# Editing an antibody Fv against the lichenan-specific phosphotransferase enzyme IIA component

The target was the lichenan-specific phosphotransferase enzyme IIA component from Bacillota.

Target sequence: MEILSMEQIVMELVVNGGNARSKAMAAIKAAKGGDFELAKEKIKEANEALNKAHDFQTSLIQKEAAGESLEISLLMVHAQDHLMNAMTVRDLAKEMVSMYEEFRK

Starting Fv, numbered sequentially along each chain: VH: QVQLVQSGAEVKKPGASVKVSCKASGYIFLFSIIHWVRQAPGQGLEWMGYIFNLLNETKYAQNFQDRVTMTRDTSISTAYMELSRLRSDDTAVYYCARENLEVYYGGGFHYWGQGTTVTVSS VL: DIVMSQSPSSLSASVGDRVTITCKSSQSIYDSNSKNTLLAWYQQKPGKSPKLLIYWASELQSGVPDRFSGSGSGTDFTLTISSLQPEDFATYYCQQSLDGVTFGQGTKLEIK

Modelled complex:
């Protein structure tokens, strides 16, 4: 990981979280339209965005566990909440895609 | 509700400067990229640049690089665009537009201000 | 700069027609970091601010009727209106946002 400012870390969490959520919602739309190959691709893209953001979380948790004092801001708390919500939406979207596929059978 | 409210119309002489404001409400101001786009009478949309509110970083279109300054004041959720050394062909409607980082990035501008008419005449 | 070339410059069509507007970029506008094609379509009516229709080349913005669709990849993109309505009279713009922002010159759609 490159050394990033707190603002850059917040940006990465917010942007990747937002993109992941939007791709998860797009997967549901594709499944509603019967395009399950596209829906699965959109879920994969959502996972990739979340993985990028998760690397930051892991890095920060490892530093704190090693005894580093990390400054927590409301912006960082908001970014973390936003990311966790995006993960929940991705998980639910995956289930909805599976449901639509099953209903078409 | 997200709103972008711009300052009022301006009439300027050639050689002067104009500063247009864009006040945001309804979303966290810092999670916005504010773009400035102008439209001359009967013409298309011309991008001028942006300010990345969180990082306080700017990028300007090449045509405006030496004449435009974009700033923001986070305490009042307001972005500014200043264009100097005005010419008659700078007469246009100037828009601010918001790209919301929390929704999706790089896909387009979700909200637009109402526009500010700037007339440059002798 | 990435140049966006739109065609046609204007067109006339009747209510109910299928309309296509094309947009070509001077280079690929695919962003490998986000895995998105950074192409948007806007509608602008006289005296009004532009309205976002399509983002990431093919995703329909919330609140936009599903008769609008976007397609394409690489450098060639299409906006389609499947059944033209009277309220679709407007000028349409494509936009890239990979390297700065560039708009196409616009397509004026007139309803006969």
């Amino acid at each position: 990981m490159e050394i990033l400012s707190m603002e850059q870390i917040v940006m990465e969490l917010v942007v990747n979280g937002g993109n992941a959520r939007s791709k998860a919602m797009a997967a549901i739309k594709a499944a509603k339209g019967g395009d399950f190959e596209l829906a699965k691709e959109k879920i994969k893209e959502a996972n990739e965005a979340l993985n990028k953001a998760h690397d930051f979380q892991t890095s920060l948790i490892q530093k704190e566990a090693a005894g580093e004092s990390l400054e927590i801001s409301l912006l960082m708390v908001h970014a973390q909440d936003h990311l966790m919500n995006a993960m929940t939406v991705r998980d639910l979207a995956k289930e909805m895609v599976s449901m639509y596929e099953e209903f078409r059978k | 509700q997200v709103q972008l409210v711009q300052s009022g119309a301006e009439v300027k002489k050639p050689g002067a400067s104009v500063k247009v404001s864009c006040k945001a409400s309804g979303y966290i101001f810092l999670f916005s990229i504010i773009h400035w786009v102008r439209q001359a009478p009967g013409q298309g949309l011309e991008w001028m640049g942006y300010i990345f509110n969180l990082l306080n970083e700017t990028k300007y279109a090449q045509n405006f690089q030496d004449r435009v300054t974009m700033t923001r004041d986070t305490s009042i959720s307001t972005a500014y665009m200043e264009l100097s050394r005005l010419r008659s062909d700078d007469t246009a409607v100037y828009y601010c537009a918001r790209e919301n980082l929390e929704v999706y990035y790089g896909g387009g501008f979700h909200y637009w201000g109402q526009g500010t008419t700037v007339t440059v005449s002798s | 700069d990435i140049v966006m070339s739109q065609s046609p410059s204007s067109l006339s069509a009747s209510v109910g027609d299928r309309v296509t507007i094309t947009c070509k970029s001077s280079q690929s506008i695919y962003d490998s970091n986000s895995k998105n094609t950074l192409l948007a379509w806007y509608q602008q009516k006289p005296g009004k601010s532009p309205k976002l229709l399509i983002y990431w080349a093919s995703e329909l913005q919330s609140g936009v009727p599903d008769r609008f669709s976007g397609s394409g990849s690489g450098t060639d993109f299409t906006l389609t209106i499947s059944s033209l309505q009277p309220e679709d009279f407007a000028t349409y713009y494509c936009q890239q946002s990979l390297d700065g922002v560039t708009f196409g010159q616009g397509t004026k759609l007139e309803i006969k």

All structures and outcomes here were computed, not measured in an assay.

## Design 1: heavy F52N and light N33Y

Heavy F52N and light N33Y together were predicted to strengthen binding. In CDR-L1, Asn33 had hydrogen-bonded to target Lys52. Tyr33 kept the backbone bond, rested against that lysine and reached target Glu12 and Asn16 with new hydrogen bonds. In CDR-H2, Asn52 gave up most of Phe52's contact with target Met11. Neither edit could be credited alone, and both entered the parent sequence, the running best on which each new design was built.

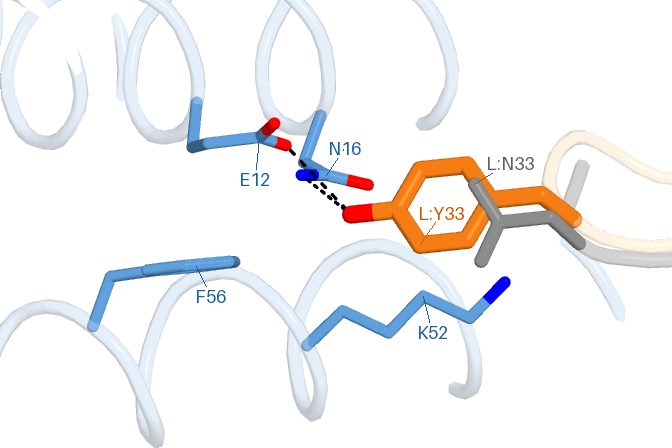
Light N33Y, with the old side chain in gray, the new one in orange, and target Glu12, Asn16, Lys52 and Phe56 in blue. These views use one predicted model apiece and draw its polar contacts as dashes; the text counts only contacts that most of the models share.

## Design 2: heavy Y104N

With heavy Y104N, computed binding went up. Tyr104 in CDR-H3 had no stable target contact in the parent sequence, whereas Asn104 hydrogen-bonded to target Ser22. A short amide probably suited this small polar partner better than a ring, although contacts with target Val15 and Asn19 were lost elsewhere. The edit was kept.

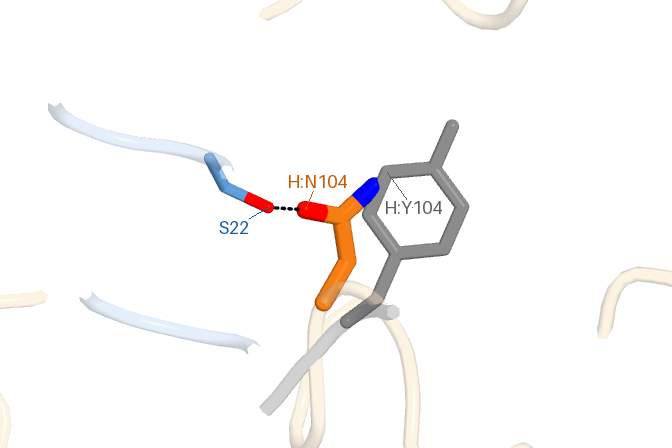
Heavy Y104N beside target Ser22.

## Design 3: heavy F31L and light L98Y

The pairing of heavy F31L and light L98Y came out ahead in the prediction. In CDR-H1, Phe31 had covered target Val10, Val14, Leu75 and His78, while the smaller Leu31 retained Val14 and Leu75. Heavy Ile28 now met target His78 and heavy Leu101 regained target Val15, though heavy Leu30 and Glu102 lost some packing.

Light position 98, in CDR-L3, had no lasting target contact before or after. Repacking around heavy Leu31 may have helped, but the edits were not separated. Both were carried forward.

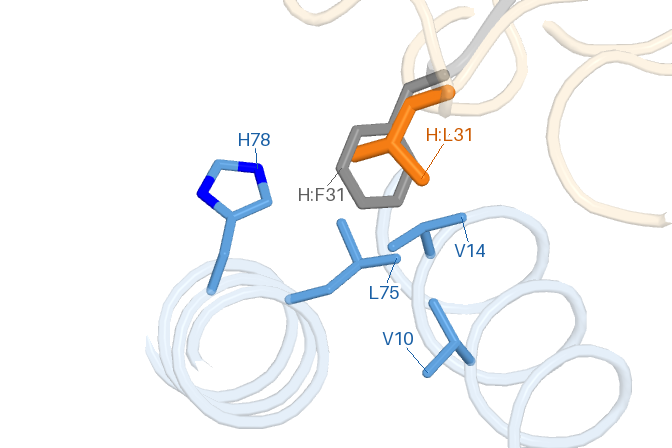
Heavy F31L with target Val10, Val14, Leu75 and His78.

## Design 4: heavy I28H and heavy L54N

Combining heavy I28H with heavy L54N was expected to hurt. His28 in CDR-H1 still lay against target His78. In CDR-H2, however, Leu54's packing with target Glu7, Val10 and Met11 gave way to a hydrogen bond from Asn54 to the Glu7 backbone. That bond may have been poor compensation for the lost nonpolar contact, though either edit could have been responsible. Neither was kept.

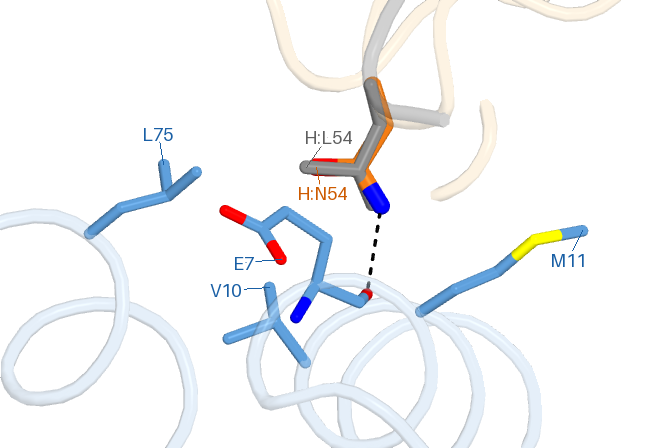
Heavy L54N near target Glu7, Val10, Met11 and Leu75.

## Design 5: heavy I28V and heavy Y105M

The design carrying heavy I28V and heavy Y105M was predicted to bind worse. The shorter Val28 lost Ile28's contact with target His78, while Met105 in CDR-H3 touched target Met11 and Val15 as Tyr105 had. The hydrogen bond to target Ser22 passed from heavy Asn104 to the backbone of heavy Val103. Lost reach at position 28 was one possible cause, and both edits were dropped.

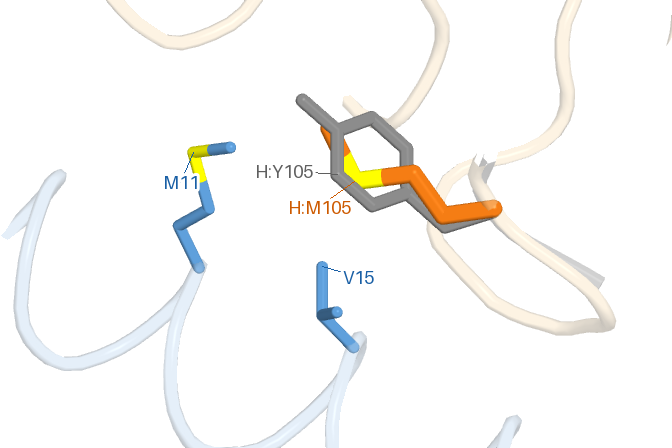
Heavy Y105M with target Met11 and Val15.

## Design 6: heavy E102P

Heavy E102P sent computed binding sharply down. Glu102 in CDR-H3 had leaned against target His78 and hydrogen-bonded to it, while its backbone bonded to target His82. Proline lacks both the carboxylate and a backbone NH, and it restricts loop shape. The variant could not be placed reliably on the target, so these explanations were inferences from chemistry. The parent sequence stood.

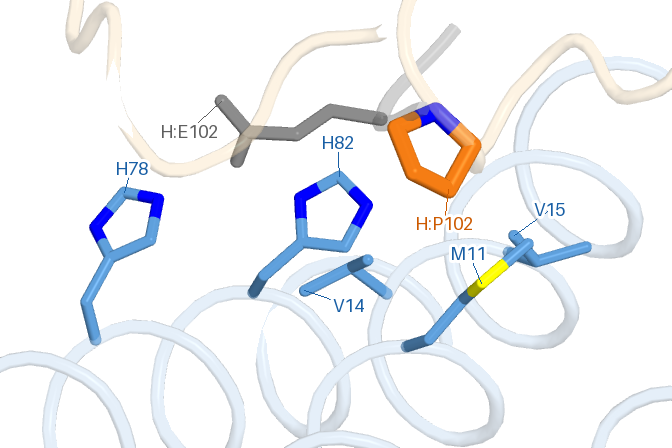
Heavy E102P, overlaid on the parent sequence's pose, with target Met11, Val14, Val15, His78 and His82.

## Design 7: heavy L54Y

Heavy L54Y came out behind in the prediction. Tyr54 preserved leucine's contacts with target Glu7, Val10 and Met11 and added Leu75, while heavy Tyr105 lost target Met11 and gained a backbone bond to target Asn19. The contacts did not clearly explain the decline, though the larger ring may have fitted less comfortably. Leu54 stayed.

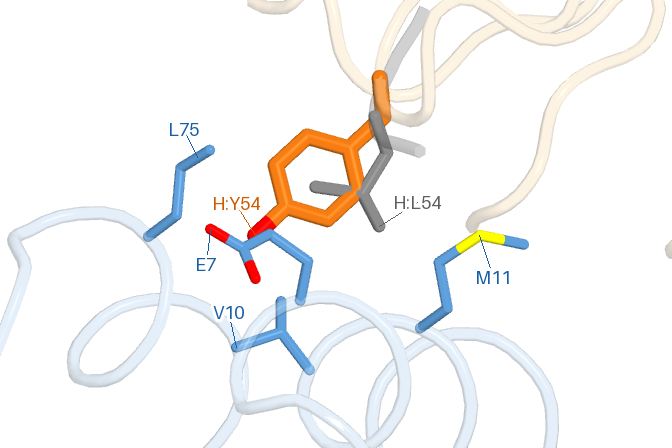
Heavy L54Y among target Glu7, Val10, Met11 and Leu75.

## Design 8: heavy E102S

Heavy E102S was predicted to weaken binding greatly. Ser102 maintained the backbone bond to target His82 but lost glutamate's hydrogen bond and packing with target His78. This suggested that the side chain mattered in its own right, with serine too short to reach the histidine. The edit was discarded.

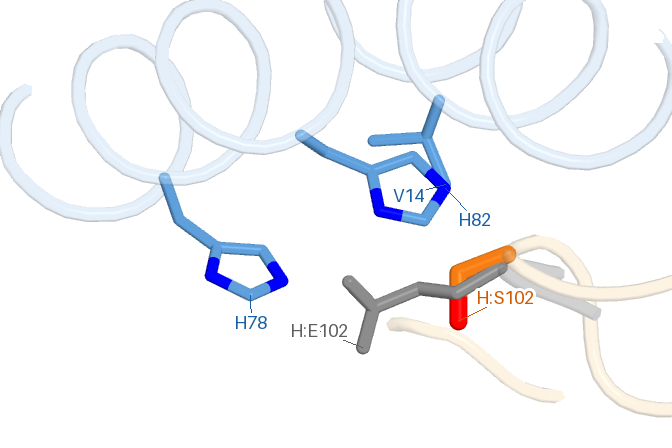
Heavy E102S with target Val14, His78 and His82.

## Design 9: light S34D

Light S34D left computed binding about the same. Ser34 in CDR-L1 had only grazed target Asn19, Lys23 and Lys52, whereas Asp34 formed a salt bridge with Lys52. Charged groups must shed water to pair, a cost that may have cancelled the gain. The parent sequence kept Ser34.

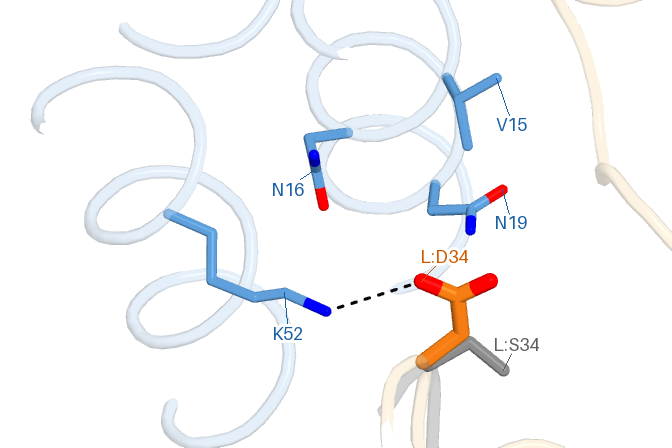
Light S34D near target Val15, Asn16, Asn19 and Lys52.

## Design 10: heavy N52D

Computed binding went down with heavy N52D. Asparagine and aspartate both merely brushed target Met11, so the contacts offered no explanation. A negative charge may have been unwelcome beside that methionine, on a target helix already bearing Glu7 and Glu12. Asn52 was retained.

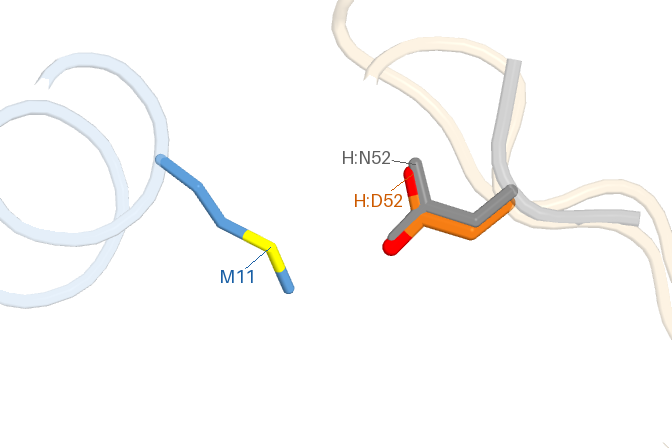
Heavy N52D beside target Met11.

## Design 11: heavy L101W

Heavy L101W fell far behind in the prediction. Like leucine, Trp101 in CDR-H3 sat against target Met11 and Val15. Nearby, though, heavy Glu102 lost its packing with target His78 and heavy Asn104 lost its bond to target Ser22. The bulky indole probably disturbed the loop more than new contacts elsewhere could offset. The edit was not kept.

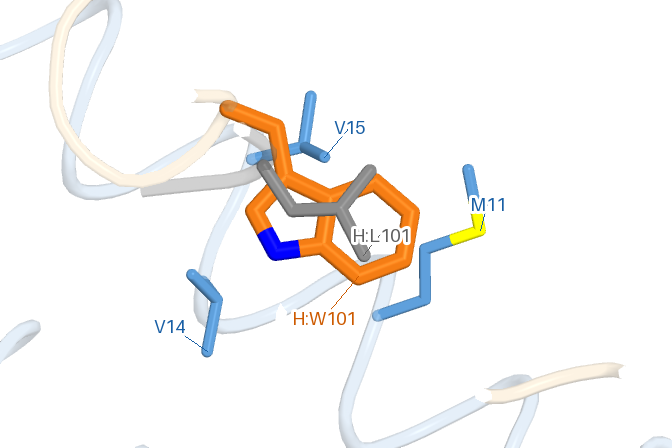
Heavy L101W with target Met11, Val14 and Val15.

## Design 12: light Y33Q

With light Y33Q, predicted binding was essentially unchanged. Gln33 held the backbone bond to target Lys52 but lacked tyrosine's packing there and its hydrogen bond to target Glu12. Those side-chain contacts apparently added little in this setting, a reason for caution in attributing Design 1's gain to them. Tyr33 remained.

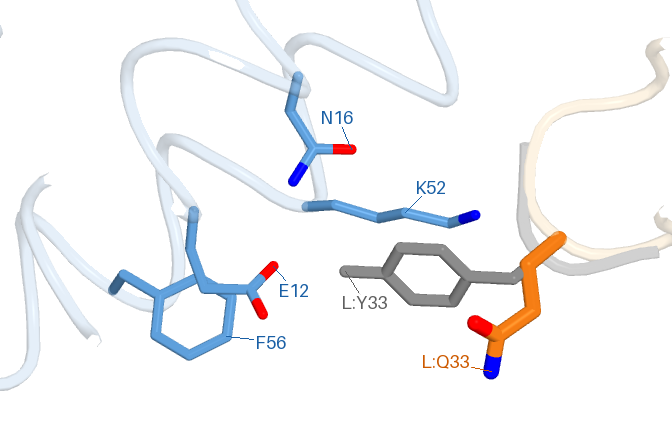
Light Y33Q with target Glu12, Asn16, Lys52 and Phe56.

## Design 13: heavy L31T and light Y33F

Heavy L31T plus light Y33F was predicted to weaken binding. Heavy Thr31 lost leucine's contact with target Val14 and scarcely reached Leu75. Light Phe33 kept only the backbone bond to target Lys52. Because glutamine had shed the same tyrosine contacts without a predicted penalty, the smaller, more polar threonine was the likelier cause, though it was not tested alone. Both edits were set aside.

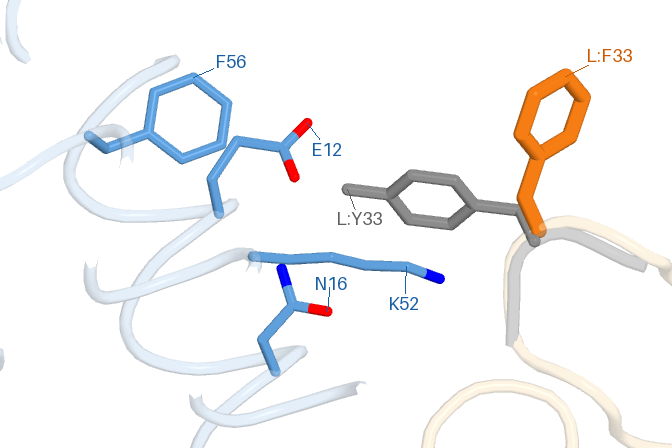
Light Y33F near target Glu12, Asn16, Lys52 and Phe56.

## Design 14: heavy E102R

Heavy E102R was expected to hurt severely. The glutamate that had engaged target His78 and His82 became a longer, positively charged residue, and no dependable arrangement of the complex emerged. Arginine's side chain donates hydrogen bonds, so it probably could not replace an acceptor at His78. Glu102 stayed.

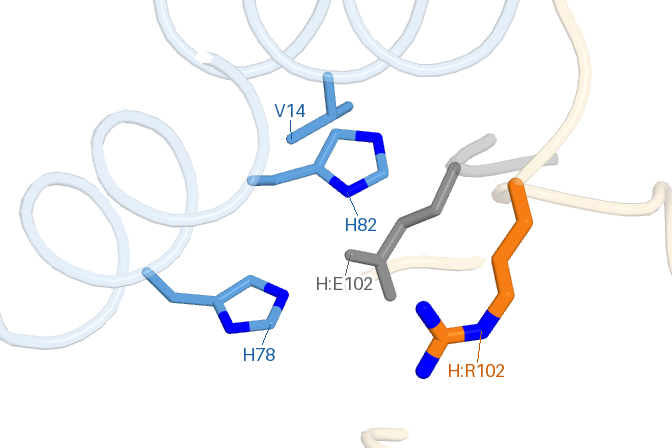
Heavy E102R, overlaid on the parent sequence's pose, with target Val14, His78 and His82.

## Design 15: heavy E102W and heavy Y105S

With heavy E102W and heavy Y105S, the Fv was predicted to bind far worse. The edits removed the carboxylate facing target His78 and the ring covering target Met11 and Val15. The modelled complex was too uncertain to assign new contacts. Other replacements of Glu102 suggested that its loss could have sufficed, leaving the effect of Ser105 unknown. Neither edit was adopted.

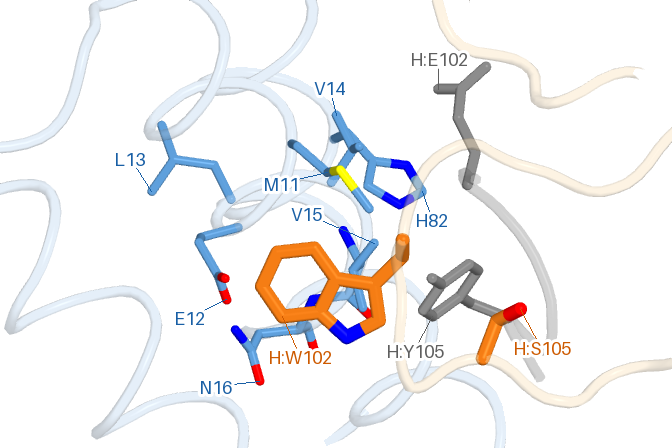
Heavy E102W and heavy Y105S, overlaid on the parent sequence's pose, with target Met11 through Asn16 and His82.

## The final sequence

Design 3 was the best overall and was predicted to bind far better than the start. It carried heavy F31L, F52N and Y104N with light N33Y and L98Y.

Final Fv: VH: QVQLVQSGAEVKKPGASVKVSCKASGYIFLLSIIHWVRQAPGQGLEWMGYINNLLNETKYAQNFQDRVTMTRDTSISTAYMELSRLRSDDTAVYYCARENLEVNYGGGFHYWGQGTTVTVSS VL: DIVMSQSPSSLSASVGDRVTITCKSSQSIYDSYSKNTLLAWYQQKPGKSPKLLIYWASELQSGVPDRFSGSGSGTDFTLTISSLQPEDFATYYCQQSYDGVTFGQGTKLEIK

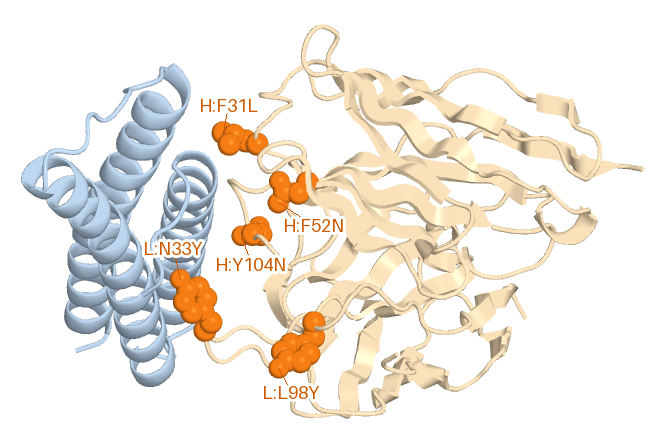
The final complex, with the target in pale blue, the Fv in pale orange and side chains that differ from the start as orange spheres.

## What this target wants from a binder

The predictions most clearly favored glutamate at heavy 102, engaging target His78 and His82. Around it, they favored medium-sized nonpolar side chains against the target's helices: heavy Leu54 on Val10 and Met11, and heavy Leu101 on Met11 and Val15. Heavy Ile28, Leu31 and Tyr105 extended this packing, though their support came only from paired edits. Small, neutral asparagine was preferred at heavy 104, bonding to target Ser22, and did better than aspartate at heavy 52.

Heavy Leu55 and light Lys35, Asn36 and Trp56 also contacted the target but were never varied. Light 33 tolerated glutamine, and light 34 tolerated aspartate.

The predictions argued against replacing heavy Glu102, putting large aromatics at heavy 54 or 101, or adding negative charge at heavy 52. Extra contacts alone did not ensure better computed binding.